Mutating a nanobody against a Corynebacterium DUF3263 protein

The nanobody covers a mostly helical surface of the target, a DUF3263 domain-containing protein from Corynebacterium. This surface mixes exposed hydrophobic side chains with polar amides and several positive charges. The structures here are all predicted, and every effect on binding is a computed judgment of the modelled interface, with nothing measured.

Target sequence, possibly one domain of the protein: MDDDQAEADAADGGIVFDDAALLAFEKAHPRPSGKKDDLIRERGLTPVSYYQRLNKLIDTAWAREKYPVMLAQLERLRKI

Starting nanobody: QVQLQESGGGLVQAGGSLRLSCAASGGVSSIDLMAWFRQAPGKAREFAAGIMSTFGVTDYEDSVKGRFTISRDNAKNTMYLQMNSLKPEDTAVYYCAAVDKDKIAEELTASNFDYWGKGTQVTVSS

The two are predicted to dock like this:
């Protein structure tokens, strides 16, 4: 089971980038960079669509509960 | 109603520079992603550069990377496109466009953009 999911992730390169996976990715790559953008594209998103989704997730209660420090930092970086 | 107004187009010699501006007004709180599209004679309207006001994220079409720089002044609700090292193939009508903040632009194609300006002509002579 776990080996099948890990193998699918590695082989596909374009795994389902659901909201939980997107937040885990942001935790692992907190700083903007060209390399981060390349990794985002490898996962099937554009940098724009990635950050649009991230922006929506910042407003959800479950994401704030799961990643309170990271989301607080993202809220400070988000200027309206 | 969101209104977008381009300015700064004109005639310039190859190798020259031009700066386009797009002023957003009306329900500006409903937009975040803004972009420049361009339409060359006989061609489809194509993405050139985009910018989000949140996080300051930018993206560029490959043929303009390194030559064009998109920026945004959030206090003025104005987006800019600095175009350097212009080539005749950059000749086009340049359009300002924006996406409703509740919509995800999965791809940077014209069909995913909700609001459009009237366009400004850029002509690069050889």
């Amino acid at each position: 089971m776990d080996d099948d999911q890990a193998e699918a992730d590695a082989a596909d390169g374009g795994i389902v980038f659901d909201d939980a996976a997107l937040l885990a990715f942001e935790k692992a790559h907190p700083r903007p960079s060209g390399k981060k953008d390349d990794l985002i594209r490898e996962r099937g998103l554009t940098p724009v669509s990635y950050y649009q989704r991230l922006n929506k997730l910042i407003d959800t209660a479950w994401a704030r509960e799961k990643y309170p420090v990271m989301l607080a930092q993202l809220e400070r970086l988000r200027k309206i | 109603q969101v209104q977008l107004q381009e300015s700064g187009g004109g005639l310039v010699q190859a190798g020259g520079s031009l700066r386009l501006s797009c002023a957003a007004s009306g329900g500006v709180s409903s937009i975040d992603l803004m972009a420049w599209f361009r339409q060359a004679p006989g061609k489809a309207r194509e993405f050139a550069a985009g910018i989000m006001s949140t996080f300051g994220v930018t993206d560029y079409e490959d043929s303009v990377k390194g030559r064009f720089t998109i920026s945004r002044d959030n206090a003025k609700n104005t987006m800019y496109l600095q175009m350097n090292s212009l080539k005749p193939e950059d000749t086009a009508v340049y359009y300002c466009a924006a996406v409703d903040k509740d919509k995800i632009a999965e791809e940077l194609t014209a069909s995913n953009f909700d609001y459009w300006g009237k366009g400004t002509q850029v002509t690069v002579s050889s």

Numbering runs sequentially along each chain, without an antibody scheme. Mutations are always in the nanobody, and each mutant is compared with the parent sequence, meaning the best design up to that point. At the start, CDR2 lies against target P47, V48, Y51 and R78, while CDR3 meets target Q52, R53 and K56.

The first mutant combines T54S, D59M and I104Y, and is expected to hurt binding. In the parent sequence, T54 rests against target R78, D59 forms a salt bridge with target R41, and I104 lies across target Q52, R53 and K56. Methionine cannot keep the salt bridge, and tyrosine may be too bulky for the isoleucine's place. The mutant has no reliable modelled pose, so these remain guesses.

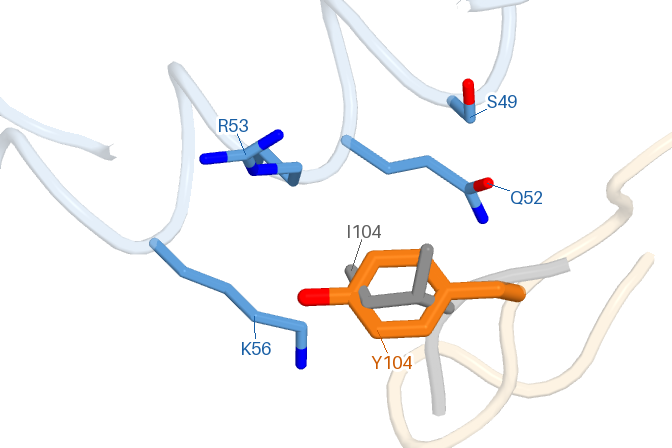
I104Y beside target S49, Q52, R53 and K56, with the old side chain in gray, the new one in orange and target residues in blue. The close-ups each come from a single predicted structure, whose polar contacts are dashed; the text counts only contacts that most of the models share.

With T54S and A105M, the modelled interaction gets stronger. S54 trades threonine's contact with target R78 for a hydrogen bond to target N55, and the neighboring S53 now touches target I80. M105 in CDR3 keeps alanine's backbone hydrogen bond to target Q52 and also lays its longer side chain against that residue. Either mutation could be responsible, and both enter the parent sequence.

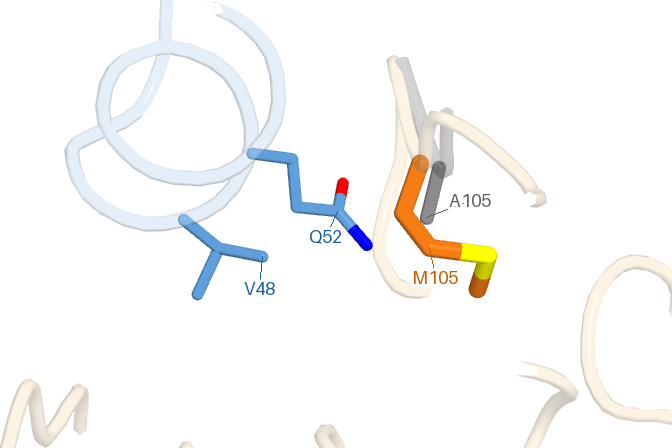
A105M with target V48 and Q52.

K101W plus D102S is predicted to weaken binding. K101 has no consistent target contact, D102 only grazes target K56, and the mutant cannot be placed with confidence, so the contacts explain little. Tryptophan might disturb the shape of CDR3.

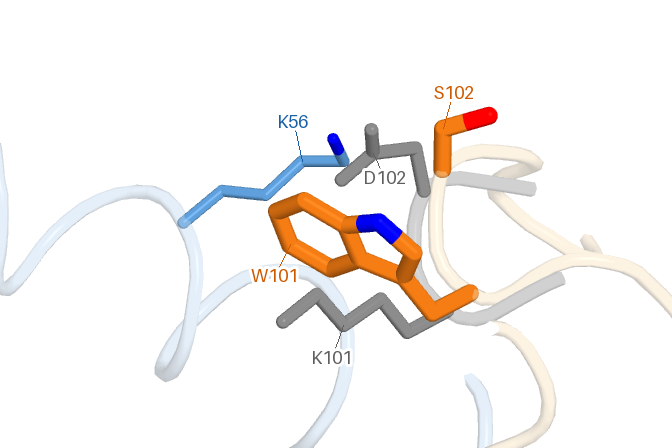
K101W and D102S near target K56.

Pairing S54T with F55P is expected to reduce affinity sharply. The parent's S54 hydrogen-bonds to target N55, and F55 sits among target Y51, I58, L77 and R78. No dependable pose emerges. Proline is too short to replace the ring and restricts the CDR2 backbone, a plausible cause, though the return to threonine may contribute.

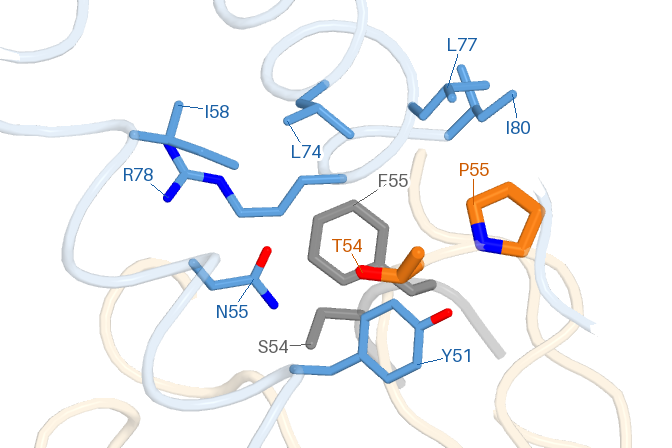
S54T and F55P with target residues including Y51, N55, I58, L77 and R78.

F55M, V57W and D102S together are predicted to strengthen binding greatly. M55 keeps the phenylalanine's contacts with target Y51, I58 and R78, leaves L77, and reaches L54 and N55, as a flexible side chain might in an uneven hollow. Where valine touched target P47 and Y51, W57 also covers V48 and hydrogen-bonds to D37. Tryptophan suits such a spot, offering a broad nonpolar face and a hydrogen bond donor. S102 makes a backbone hydrogen bond to target K56.

The surroundings shift too. I104 gains target S49, and M105 gains target V48. Meanwhile M52 loses target V48, S53 loses target I80, S54 gives up its bond to target N55, and D59 ends up near the like charge of target D37. The gain belongs to the three mutations as a set, and all are carried forward.

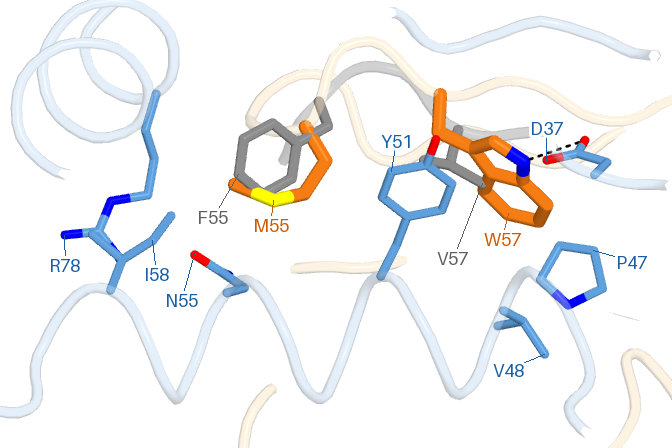
F55M and V57W among target D37, P47, V48, Y51, N55, I58 and R78.

The mutant with L33Y, S54H and G56S is predicted to be very harmful. Y33 in CDR1 touches target V48 as leucine did, H54 contacts target N55 as well as R78, and S56 skims target P32 as glycine did. However, the nanobody's D32 loses its hydrogen bond to target N55, and M55 loses target R78. The larger side chains may be nudging their neighbors out of place.

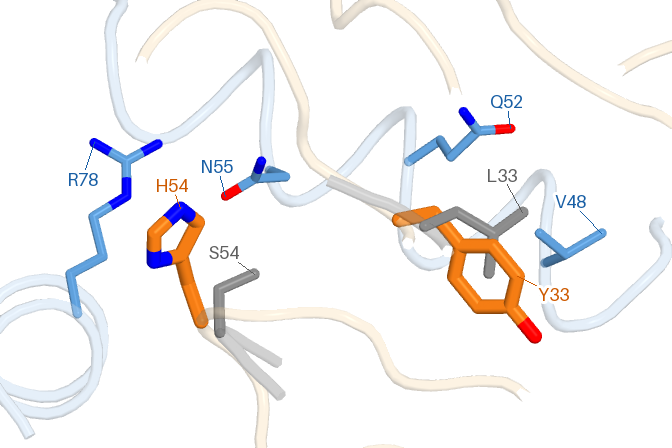
L33Y and S54H with target V48, Q52, N55 and R78.

Combining M52F, W57H and E106Q makes the modelled interaction much weaker. In the parent sequence, M52 lies against target Y51 and Q52, and E106 has a backbone hydrogen bond to target T46. The mutant's placement is uncertain. Histidine can donate a hydrogen bond but probably cannot span target D37, P47, V48 and Y51 as tryptophan does, and a rigid ring at 52 may add crowding.

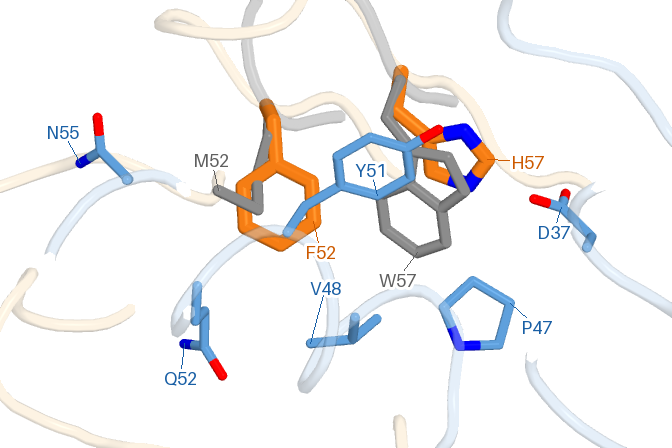
M52F and W57H with target D37, P47, V48, Y51, Q52 and N55.

S54Q with S102Y is expected to hurt. Q54 still rests on target R78, but Y102 only brushes target K56, without serine's backbone hydrogen bond. L33 comes off target V48 and M55 off target R78, which moving D59 away from target D37 apparently does not offset. Both positions may have little room for a larger residue.

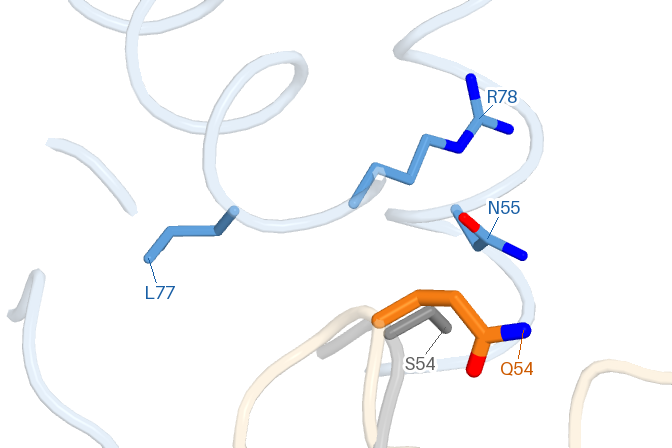
S54Q beside target N55, L77 and R78.

A large drop in affinity is predicted for W57L with M105S, and no convincing pose is found. Leucine is hydrophobic, but it is smaller than tryptophan and its side chain cannot hydrogen-bond to target D37. Serine could keep the backbone bond to target Q52, yet hardly replaces methionine against target V48. Both mutations likely strip cover from the same nonpolar patch.

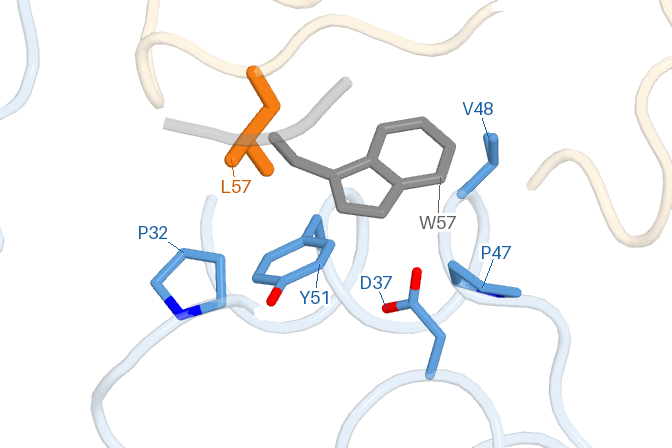
W57L with target P32, D37, P47, V48 and Y51.

D32Q and T58I are expected to reduce affinity. The nanobody's D32 hydrogen-bonds to target N55, whereas Q32 makes only glancing contact with target Q52 and N55. T58 grazes target D37, and I58 finds no regular partner. L33 again loses target V48, and M55 loses target R78. The shorter, charged aspartate may simply be better placed to accept the bond.

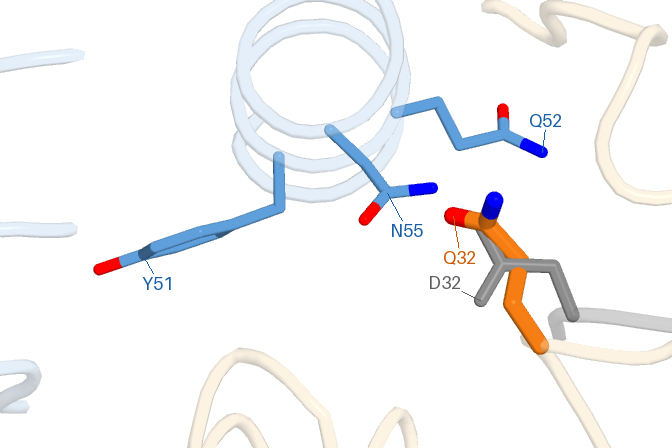
D32Q near target Y51, Q52 and N55.

For S54G plus W57V, the modelled interaction is far weaker and the pose is unresolved. Glycine removes the side chain that touched target R78 and may loosen CDR2. Valine restores the starting residue at 57, giving up the indole and its bond to target D37. This supports a role for tryptophan, though it does not separate the two mutations.

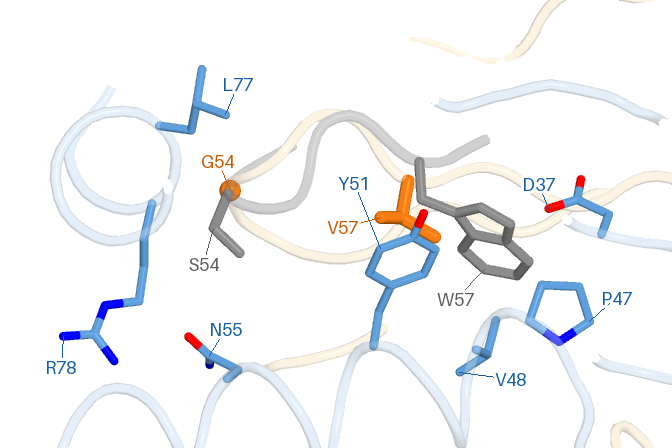
S54G and W57V with target residues including D37, P47, V48, Y51 and R78.

E106P with L108M is predicted to be helpful. P106 retains the backbone hydrogen bond to target T46, and M108 sits on target V48 as leucine did. M52 gains target N55, while L33 drifts off target V48. These small shifts do not clearly explain the gain, although proline might hold CDR3 in a suitable shape. Both mutations join the parent sequence.

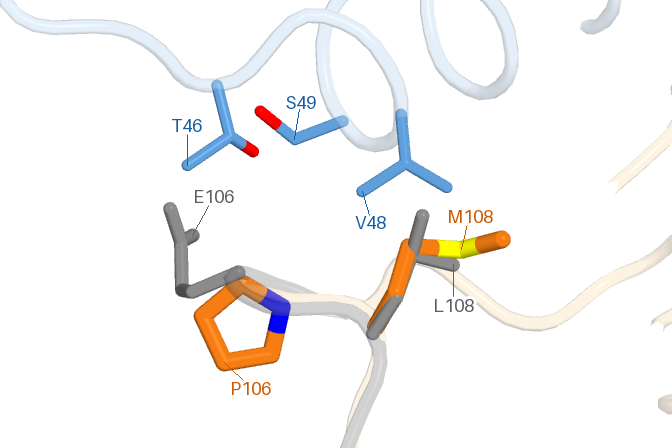
E106P and L108M beside target T46, V48 and S49.

G56M and K103N are expected to hurt badly, and the model settles on no clear pose. G56 only skims target P32, and K103 makes a backbone hydrogen bond to target Q52 that asparagine could in principle keep, so the contacts offer no obvious cause. Glycine may permit a CDR2 turn that other residues strain, which would also fit the earlier mutant containing G56S.

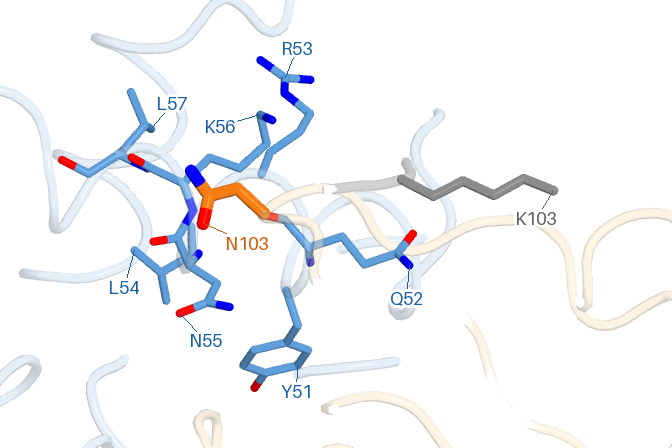
K103N, overlaid on the parent's pose, with target residues including Q52, R53, N55 and K56.

M55Y together with M105P is predicted to weaken binding severely. There is no trustworthy pose to inspect. Tyrosine brings a rigid ring and a hydroxyl to methionine's site among target Y51, L54, N55, I58 and R78. Phenylalanine was accommodated there earlier, so a ring alone is an incomplete explanation. Proline at 105 lacks methionine's reach toward target V48 and may disrupt the backbone bond to target Q52.

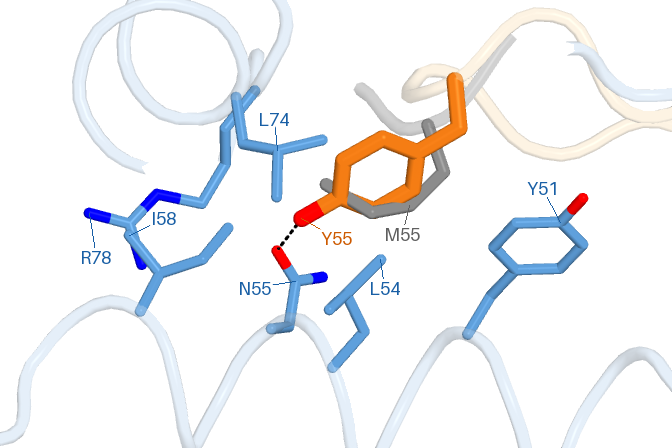
M55Y among target Y51, L54, N55, I58, L74 and R78.

The combination of D32M, L33I and W57N is expected to lower affinity steeply, and its binding mode is uncertain. Methionine cannot reproduce aspartate's hydrogen bond to target N55. L33 has only faint contact with target V48 and Q52 to lose. Asparagine at 57 is polar and short, probably leaving target P47, V48 and Y51 poorly covered.

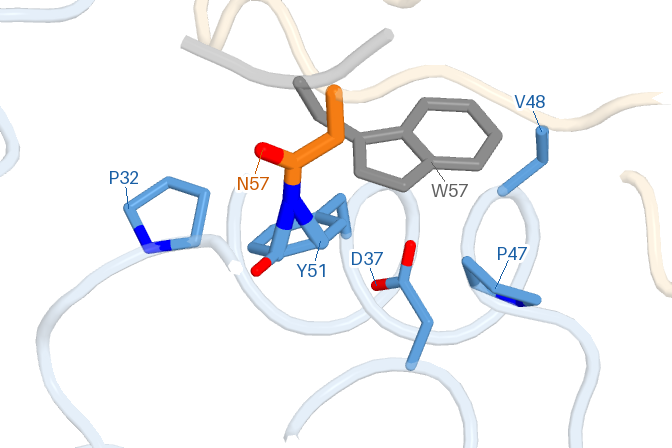
W57N with target P32, D37, P47, V48 and Y51.

With M55L, S102D and K103H, the modelled interaction gets much weaker, again without a credible pose. Branched leucine may fit less well than methionine between target Y51 and I58. S102 and K103 make backbone hydrogen bonds to target K56 and Q52 respectively, and new side chains could shift that stretch of loop. Restoring a negative charge near target K56 is evidently not enough to offset any damage.

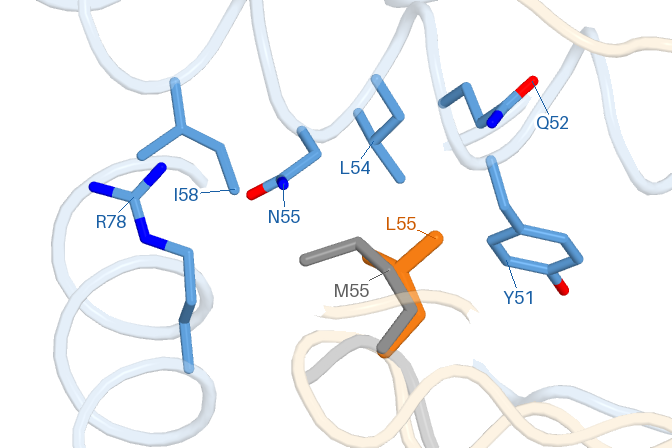
M55L, overlaid on the parent's pose, with target Y51, Q52, L54, N55, I58 and R78.

The best design overall carries T54S, F55M, V57W, D102S, A105M, E106P and L108M. It is predicted to bind far better than the starting nanobody, with a confidently modelled interface.

Final sequence: QVQLQESGGGLVQAGGSLRLSCAASGGVSSIDLMAWFRQAPGKAREFAAGIMSSMGWTDYEDSVKGRFTISRDNAKNTMYLQMNSLKPEDTAVYYCAAVDKSKIMPEMTASNFDYWGKGTQVTVSS

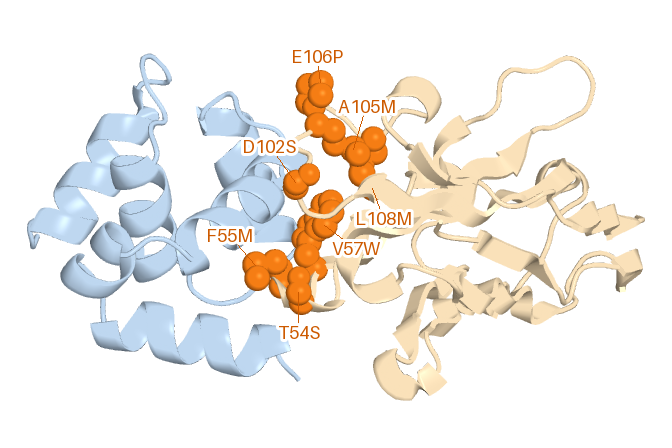
The whole final complex, with the target in pale blue, the nanobody in pale orange and side chains that differ from the start as orange spheres.

For this target, the predictions favor nonpolar cover around target V48 and Y51, edged with hydrogen bonds. In CDR2, that means a large aromatic donor at 57, where tryptophan spans target P47, V48 and Y51 and reaches D37. It also means flexible methionines at 52 and 55, the latter extending to target L54, I58 and R78, along with a small serine at 54 and glycine at 56. In CDR1, D32 supplies an acceptor for target N55.

In CDR3, the favored arrangement has hydrophobic I104 across target S49, Q52, R53 and K56, and methionines at 105 and 108 on target V48. S102, K103, M105 and P106 make backbone hydrogen bonds to target K56, Q52 and T46, so loop shape probably matters as much as side chain chemistry.

The predictions argue against smaller residues at 57, bulky ones at 54 or 102, proline at 55 or 105, and replacing D32 or G56. Since every mutant changes several positions at once, these preferences are inferred from combinations, with the most consistent support going to tryptophan at 57.